Target: Cupin domain protein, from Bacteria
Target sequence: MSKHKTMTDRQQIAADWAARGFSCELWTDPPGQRWEGFTHATDEVVIVLEGEMEFEVEGQVHHPQPGEELFIPAGASHSARNIGGQTARWLYGYGAGHEE
Starting nanobody, the first parent sequence, numbered straight along the chain: QVQLQESGGGLVQAGGSLRLSCVASGRTEGLRAMVWFRQAPGKERKFVAAIHRRRTSYAESVKGRFTISRDNAKNTVHLQMNSLKPEDTAVYYCHSNLPDSWDEYWGKGTQVTVSS

Co-folded model of the target and the binder:
Amino acid sequence: MSKHKTMTDRQQIAADWAARGFSCELWTDPPGQRWEGFTHATDEVVIVLEGEMEFEVEGQVHHPQPGEELFIPAGASHSARNIGGQTARWLYGYGAGHEE
Amino acid sequence: QVQLQESGGGLVQAGGSLRLSCVASGRTEGLRAMVWFRQAPGKERKFVAAIHRRRTSYAESVKGRFTISRDNAKNTVHLQMNSLKPEDTAVYYCHSNLPDSWDEYWGKGTQVTVSS
Repeated sequence: MSKHKTMTDRQQIAADWAARGFSCELWTDPPGQRWEGFTHATDEVVIVLEGEMEFEVEGQVHHPQPGEELFIPAGASHSARNIGGQTARWLYGYGAGHEE
Repeated sequence: QVQLQESGGGLVQAGGSLRLSCVASGRTEGLRAMVWFRQAPGKERKFVAAIHRRRTSYAESVKGRFTISRDNAKNTVHLQMNSLKPEDTAVYYCHSNLPDSWDEYWGKGTQVTVSS
């Protein structure tokens, strides 16, 4: 997938999420990078733009396709893992009331 | 444009400790996670530890022995490496990126050698 098309998809997703009250930020994870066992007080949405990601939410494992939205409820324990052999890029958005 | 510079590597005996530092300079506002990777000769580069805000993540092989921390005032991330083993011998690289671009930033690396 070209860098140009993926950047355009990001802009469209950000606008869609903003209309729904979600922020939109990019994660860039080189092969092997992972984040384990996090929680937060607001709902979260994620979309993979490129690469192969595994998300675990409350013990359930998900492998969303590029462009497929995954919803992570407020308070849910979750992990994000780059399981592919190339850099993964994915978007995440937090709903209103998110505190860092 | 962001530059990352690692320091603190060296030769240490097994069981010893080292503290690595990575200093970010340039247009550093908004840098995402600061991440350590390592690469042993002839091997692929492997994830070691990451920090973003108050969140940390560790490779299983280093949990309990390595601690990542960040000093935002100095744009510096540290990796405290305790109970070092010969298997920890590698070039250690610092990595980060900005949320507004596809670019990845890597340091030039610092050599850590653990002798038995």

Every structure here is a computed model, and every effect reported rests on how a structure prediction model scores the interface, not on a measurement.

## Candidate 1: R32→E / R54→G / W102→F

These three edits together are predicted to be very harmful, so the parent sequence stays. In the parent, R32 in CDR1 forms a salt bridge with target E25 and hydrogen bonds to Y92 and the backbone of L26. W102 in CDR3 lies across a broad patch including target K3, M7, L26 and R89, while R54 in CDR2 only brushes E100. For the candidate, the model finds no placement it trusts. One plausible reason is charge: E32 would bring a negative side chain towards target E25, where a positive one had been.

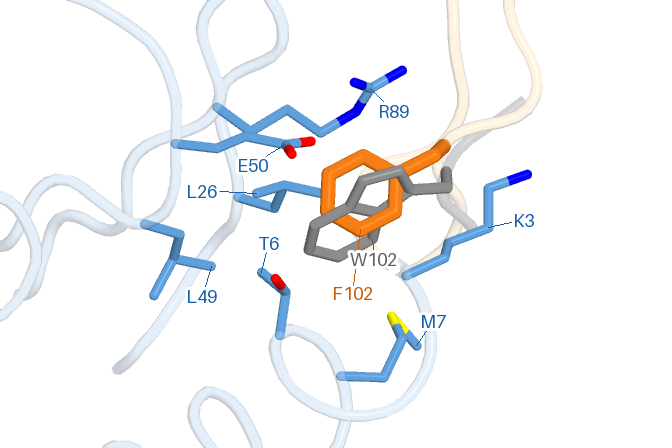
W102→F laid onto the earlier design's pose, with the old side chain gray, the new one orange and target residues K3, T6, M7, L26, L49, E50 and R89 blue. Dashes in these pictures mark polar contacts in a single prediction; the description keeps to bonds found in a majority of the models.

## Candidate 2: V35→I / R55→K / S57→Y

Predicted affinity falls sharply with this set, and none of it is carried forward. V35 in CDR1 rests against target Q33. In CDR2, R55 lies on target F38, and S57 hydrogen-bonds to the backbone of R34 while touching W35. The candidate's binding pose is too uncertain to show what replaces these contacts. Size may matter at position 57, where tyrosine is far bulkier than the serine it replaces.

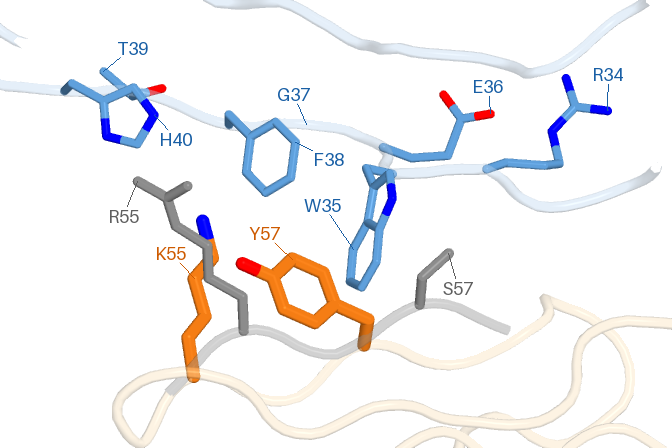
R55→K and S57→Y, shown near target residues R34, W35, E36, G37, F38, T39 and H40.

## Candidate 3: R32→Q / V35→F / I51→T

Here too the edits are predicted to be very harmful as a group, and the parent sequence is unchanged. R32 again starts with its salt bridge to target E25, V35 with its contact to Q33, and I51 in CDR2 with only a glancing touch on W35. No reliable pose emerges. Glutamine is polar but uncharged, so Q32 cannot form the salt bridge to E25; that may contribute, though the other two edits cannot be ruled out.

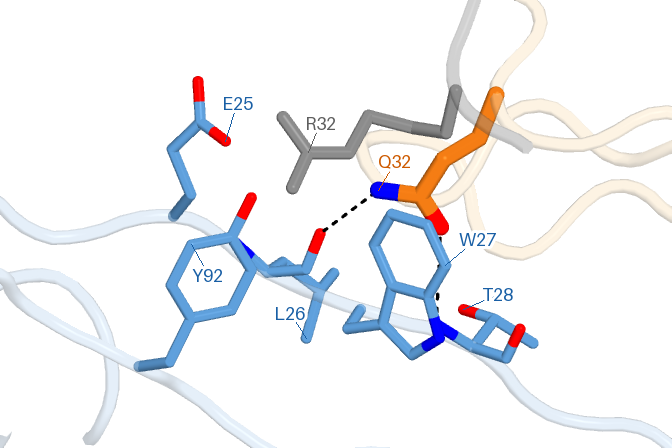
R32→Q, shown near target residues E25, L26, W27, T28 and Y92.

## Candidate 4: T56→V

This single edit in CDR2 is predicted to be helpful, and V56 joins the parent sequence. The contacts do not say why. T56 only grazes target W35, and V56 has no lasting contact with the target at all. The gain belongs to this edit, since nothing else changes, but its cause stays open.

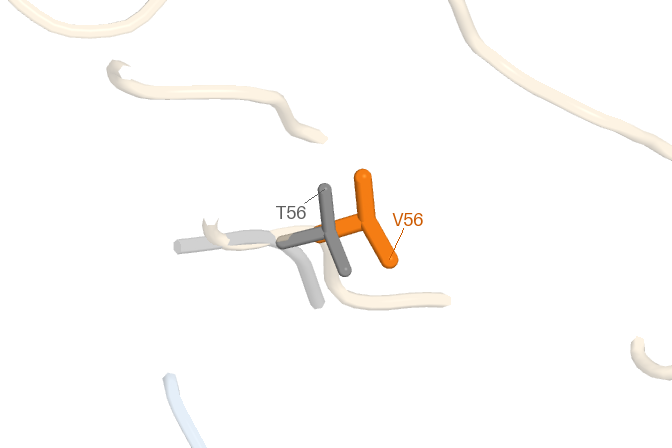
T56→V, with no target residue close enough to be drawn.

## Candidate 5: V35→Y / R55→Y / P99→I

Predicted affinity drops steeply, and the parent sequence keeps V35, R55 and P99. In that parent, V35 sits against target Q33, R55 covers W35 and F38, and P99 in CDR3 hydrogen-bonds through its backbone to R10. The model cannot place the candidate with confidence. Tyrosine is much larger than valine, so crowding at position 35 is a possible reason, but the set does not isolate it.

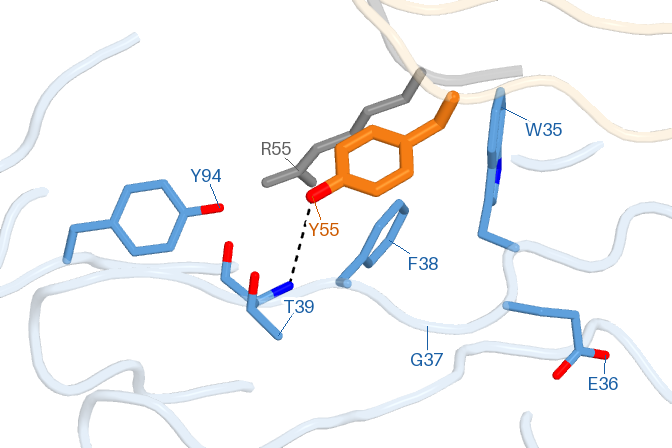
R55→Y, shown near target residues W35, E36, G37, F38, T39 and Y94.

## Candidate 6: R55→Y / P99→R / W102→E

This combination is predicted to be very helpful, and all three edits enter the parent sequence. Y55 lies on target G37 and F38 and hydrogen-bonds to the backbone of T39. R99 forms a salt bridge with target E25. E102 gives up W102's broad packing but gains a salt bridge with R89. Opposite charges now meet at two places, which may explain much of the rise, though no edit can claim it alone. Y55 also appeared in the previous candidate, in different company.

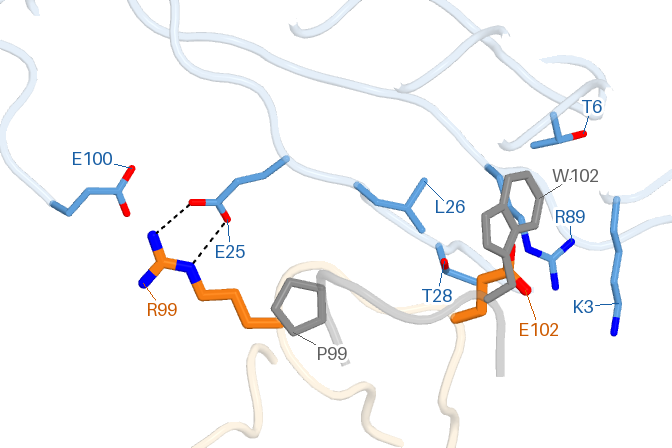
P99→R and W102→E, shown near target residues K3, T6, E25, L26, T28, R89 and E100.

## Candidate 7: N97→S

On its own, this CDR3 edit is predicted to be very harmful, so N97 stays. The local contacts hardly account for that: asparagine and serine both just touch target T28. Elsewhere, H52 loses its contact with target F38, Y55 loses G37, and E102 comes close to E50. Two negative charges near each other are unfavorable, which may be part of the answer.

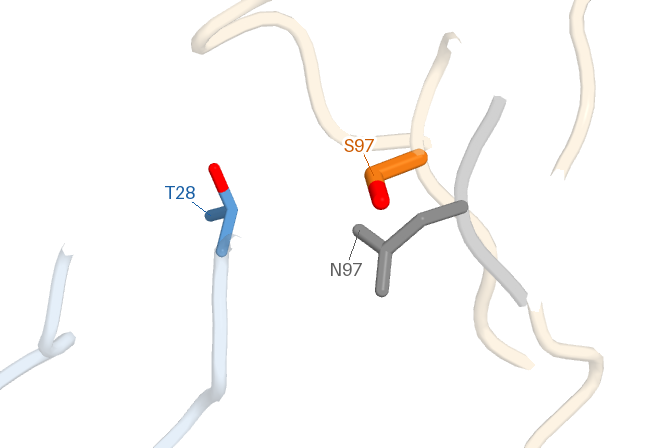
N97→S, shown near target residue T28.

## Candidate 8: R54→H / Y55→D / E102→D

Together these edits are predicted to be harmful, though less severely than the last one, and the parent sequence holds. D102 keeps the salt bridge with target R89 but loses the packing that E102 had there. D55 still touches target F38, yet it gives up G37 and the hydrogen bond to the backbone of T39. H54 has no steady contact. Aspartate is smaller than tyrosine and lacks its aromatic ring, a likely reason for the thinner contact at position 55.

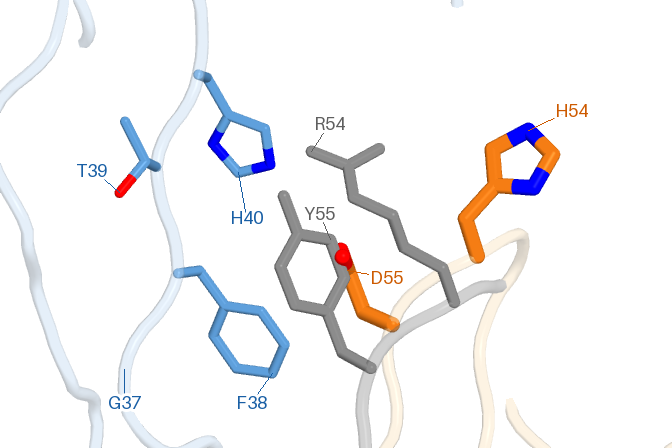
R54→H and Y55→D, shown near target residues G37, F38, T39 and H40.

## Candidate 9: Y55→L / E102→L / E104→T

Predicted affinity falls sharply, and nothing is carried forward. L55 sits on target W35 and F38 but loses the hydrogen bond to T39. L102 spreads over K3, T6, M7 and R89, while T104 in CDR3 merely grazes T28, where E104 had packed. Leucine has no charge to pair with target R89, so its extra packing may not repay the lost salt bridge.

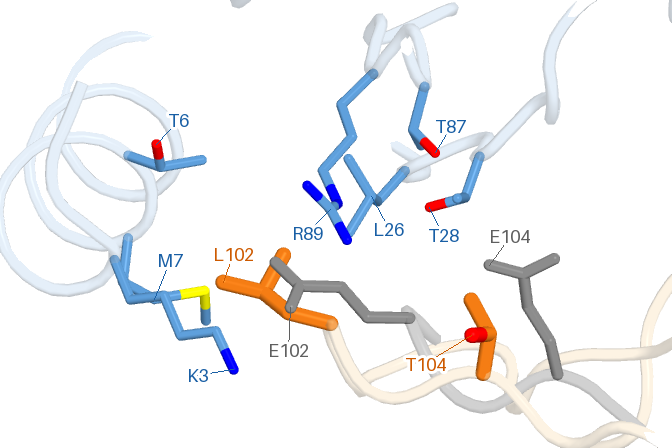
E102→L and E104→T, shown near target residues K3, T6, M7, L26, T28, T87 and R89.

## Candidate 10: A33→K / R53→G / Y55→N

As a set, these edits are predicted to be very harmful, even though one of them adds contacts. K33 in CDR1 touches target W27 and W35, hydrogen-bonds to the backbone of T28 and forms a salt bridge with D29. Meanwhile G53 in CDR2 loses R53's contact with target E100, and N55 keeps only F38. Removing a positive side chain beside the acidic E100 may cost more than K33 brings. The parent sequence remains as it was.

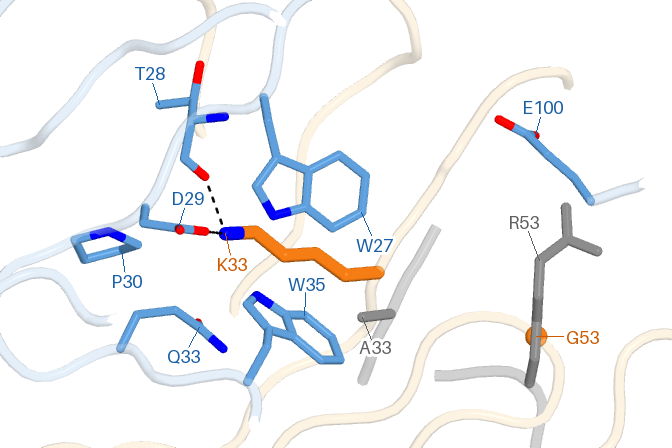
A33→K and R53→G, shown near target residues W27, T28, D29, P30, Q33, W35 and E100.

## Candidate 11: R32→I / Y55→N / D100→N

This set is predicted to be helpful, and all three edits join the parent sequence. I32 keeps the contact with target W27 but drops R32's salt bridge with D29 and hydrogen bond to the backbone of T28. N55, which also featured in the previous candidate, now hydrogen-bonds to the backbone of target G37 and rests on F38. In CDR3, N100 trades D100's salt bridge with R10 for a hydrogen bond and still lies against E25. Taking a negative charge away from E25 may help, but the three effects are not separated.

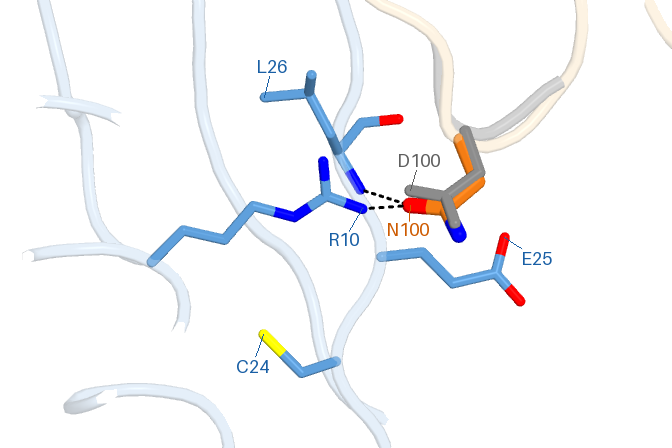
D100→N, shown near target residues R10, C24, E25 and L26.

## Candidate 12: A50→Y / N100→I / E104→L

Predicted affinity falls heavily, and the parent sequence stays. A50 in CDR2 sits against target W35, E104 rests on T28, and N100 hydrogen-bonds to R10 and to the backbone of L26. The candidate yields no dependable pose. Isoleucine's side chain cannot hydrogen-bond, so I100 would lose that polar link to R10, one possible reason among three edits.

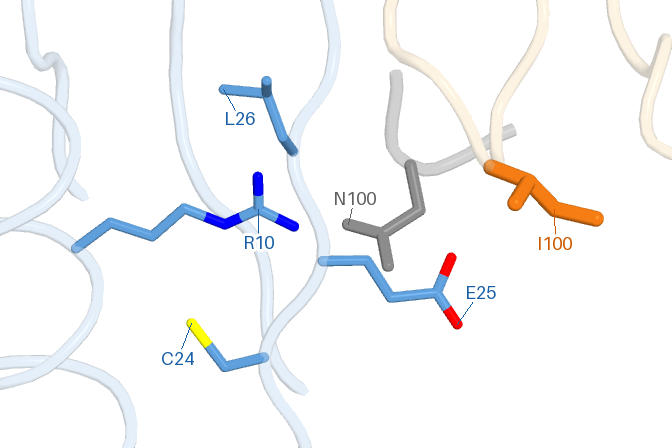
N100→I laid onto the earlier design's pose, near target residues R10, C24, E25 and L26.

## Candidate 13: S57→T / N97→V / S101→R

The three edits are predicted to be very harmful in combination. T57 is a close match for S57: it keeps the hydrogen bond to the backbone of target E36 and adds contact with R34. V97 moves onto W27 and W35 but loses N97's hydrogen bond to the backbone of T28. R101 in CDR3 no longer makes the backbone hydrogen bond to T28 that S101 made. Valine's nonpolar side chain cannot replace N97's hydrogen bond, a plausible part of the loss. The parent sequence does not change.

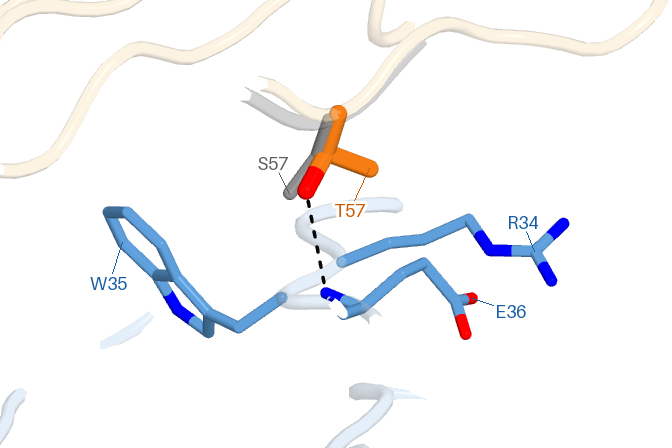
S57→T, shown near target residues R34, W35 and E36.

## Candidate 14: N55→G / N100→D / S101→D

This group is predicted to be harmful, plainly but not drastically, and the parent sequence stands. G55 only skims target F38, without N55's hydrogen bond to G37. D100 regains a salt bridge with R10 and keeps its links to L26, while D101 loses the backbone hydrogen bond to T28. D100 also puts a negative charge back beside target E25, which may offset what it gains at R10.

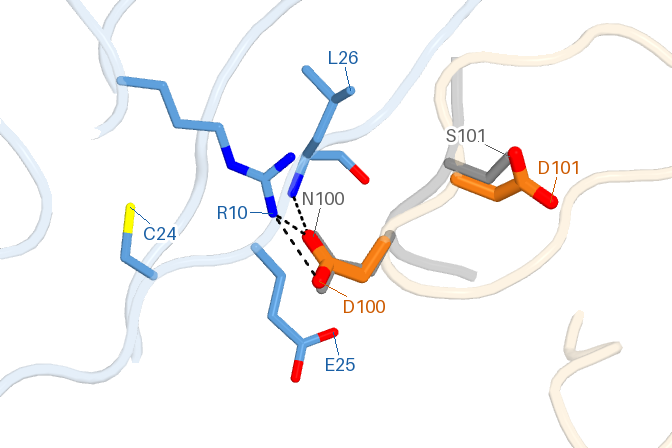
N100→D and S101→D, shown near target residues R10, C24, E25 and L26.

## Candidate 15: N97→L / S101→A / E104→D

Predicted affinity falls sharply, so the parent sequence is kept. L97 covers target W27 and W35 but gives up the hydrogen bond to the backbone of T28. A101 barely meets L26 and T28, and D104 has no steady contact. A new salt bridge between E102 and target R10 does not rescue the set. As with valine, leucine's side chain cannot hydrogen-bond, which may weigh against it here.

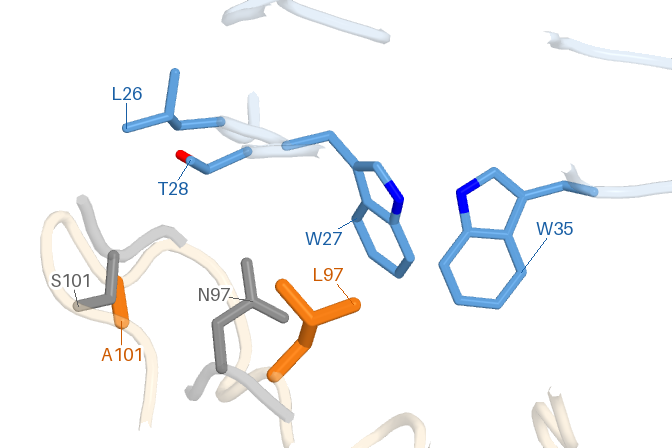
N97→L and S101→A, shown near target residues L26, W27, T28 and W35.

## Candidate 16: N55→A / N100→S / S101→G

Combined, these edits are predicted to be very harmful, and the parent sequence is retained. It has N55 bonded to the backbone of target G37, N100 bonded to R10 and the backbone of L26, and S101 linked through its own backbone to T28. With all three replaced, the model no longer settles on a pose. Alanine's side chain cannot make N55's hydrogen bond, which may be one factor.

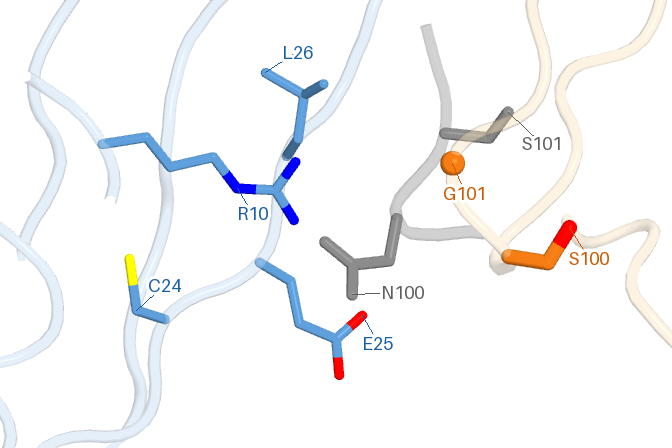
N100→S and S101→G laid onto the earlier design's pose, near target residues R10, C24, E25 and L26.

## The best design

The parent sequence left standing is the one set by candidate 11. It carries R32→I, R55→N, T56→V, P99→R, W102→E and D100→N, and its predicted affinity is far above that of the starting nanobody.

Best design: QVQLQESGGGLVQAGGSLRLSCVASGRTEGLIAMVWFRQAPGKERKFVAAIHRRNVSYAESVKGRFTISRDNAKNTVHLQMNSLKPEDTAVYYCHSNLRNSEDEYWGKGTQVTVSS

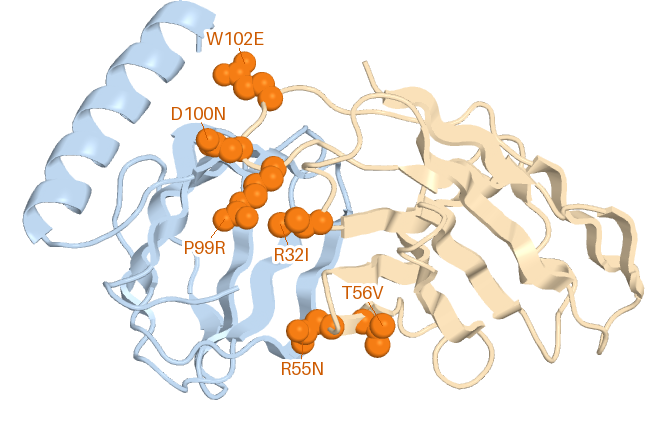
The whole final complex, with the target pale blue, the binder pale orange and the side chains that differ from the start shown as orange spheres.

## What this target wants from a binder

The predictions favor a CDR3 that answers the target's charges. R99 pairs with E25 and E100, and a negative residue at 102 suits R89: glutamate appears in the best design, while leucine, and aspartate too, fall in losing sets. At position 100, asparagine reaches R10 without placing a negative charge beside E25. Aspartate, isoleucine and serine there all belong to losing sets.

N97 has the clearest support. Serine fails there alone, and valine and leucine fail in company, so a side chain that can hydrogen-bond looks necessary but not sufficient. Keeping S101 and E104 is also favored, though their replacements were never tested alone.

In CDR1 and CDR2, small A33 and A50 fit beside W35, and V35 sits against Q33; larger side chains at these positions appear only in losing sets. I32 suits W27 once R99 is there to meet E25. N55 serves G37 and F38, but it also appears in one losing set, so it is no guarantee. S57 holds the backbone of E36, and R53 is worth keeping near E100. V56 helps for reasons the contacts do not show.

What to avoid, on these predictions, is trading a polar or charged contact for nonpolar packing alone.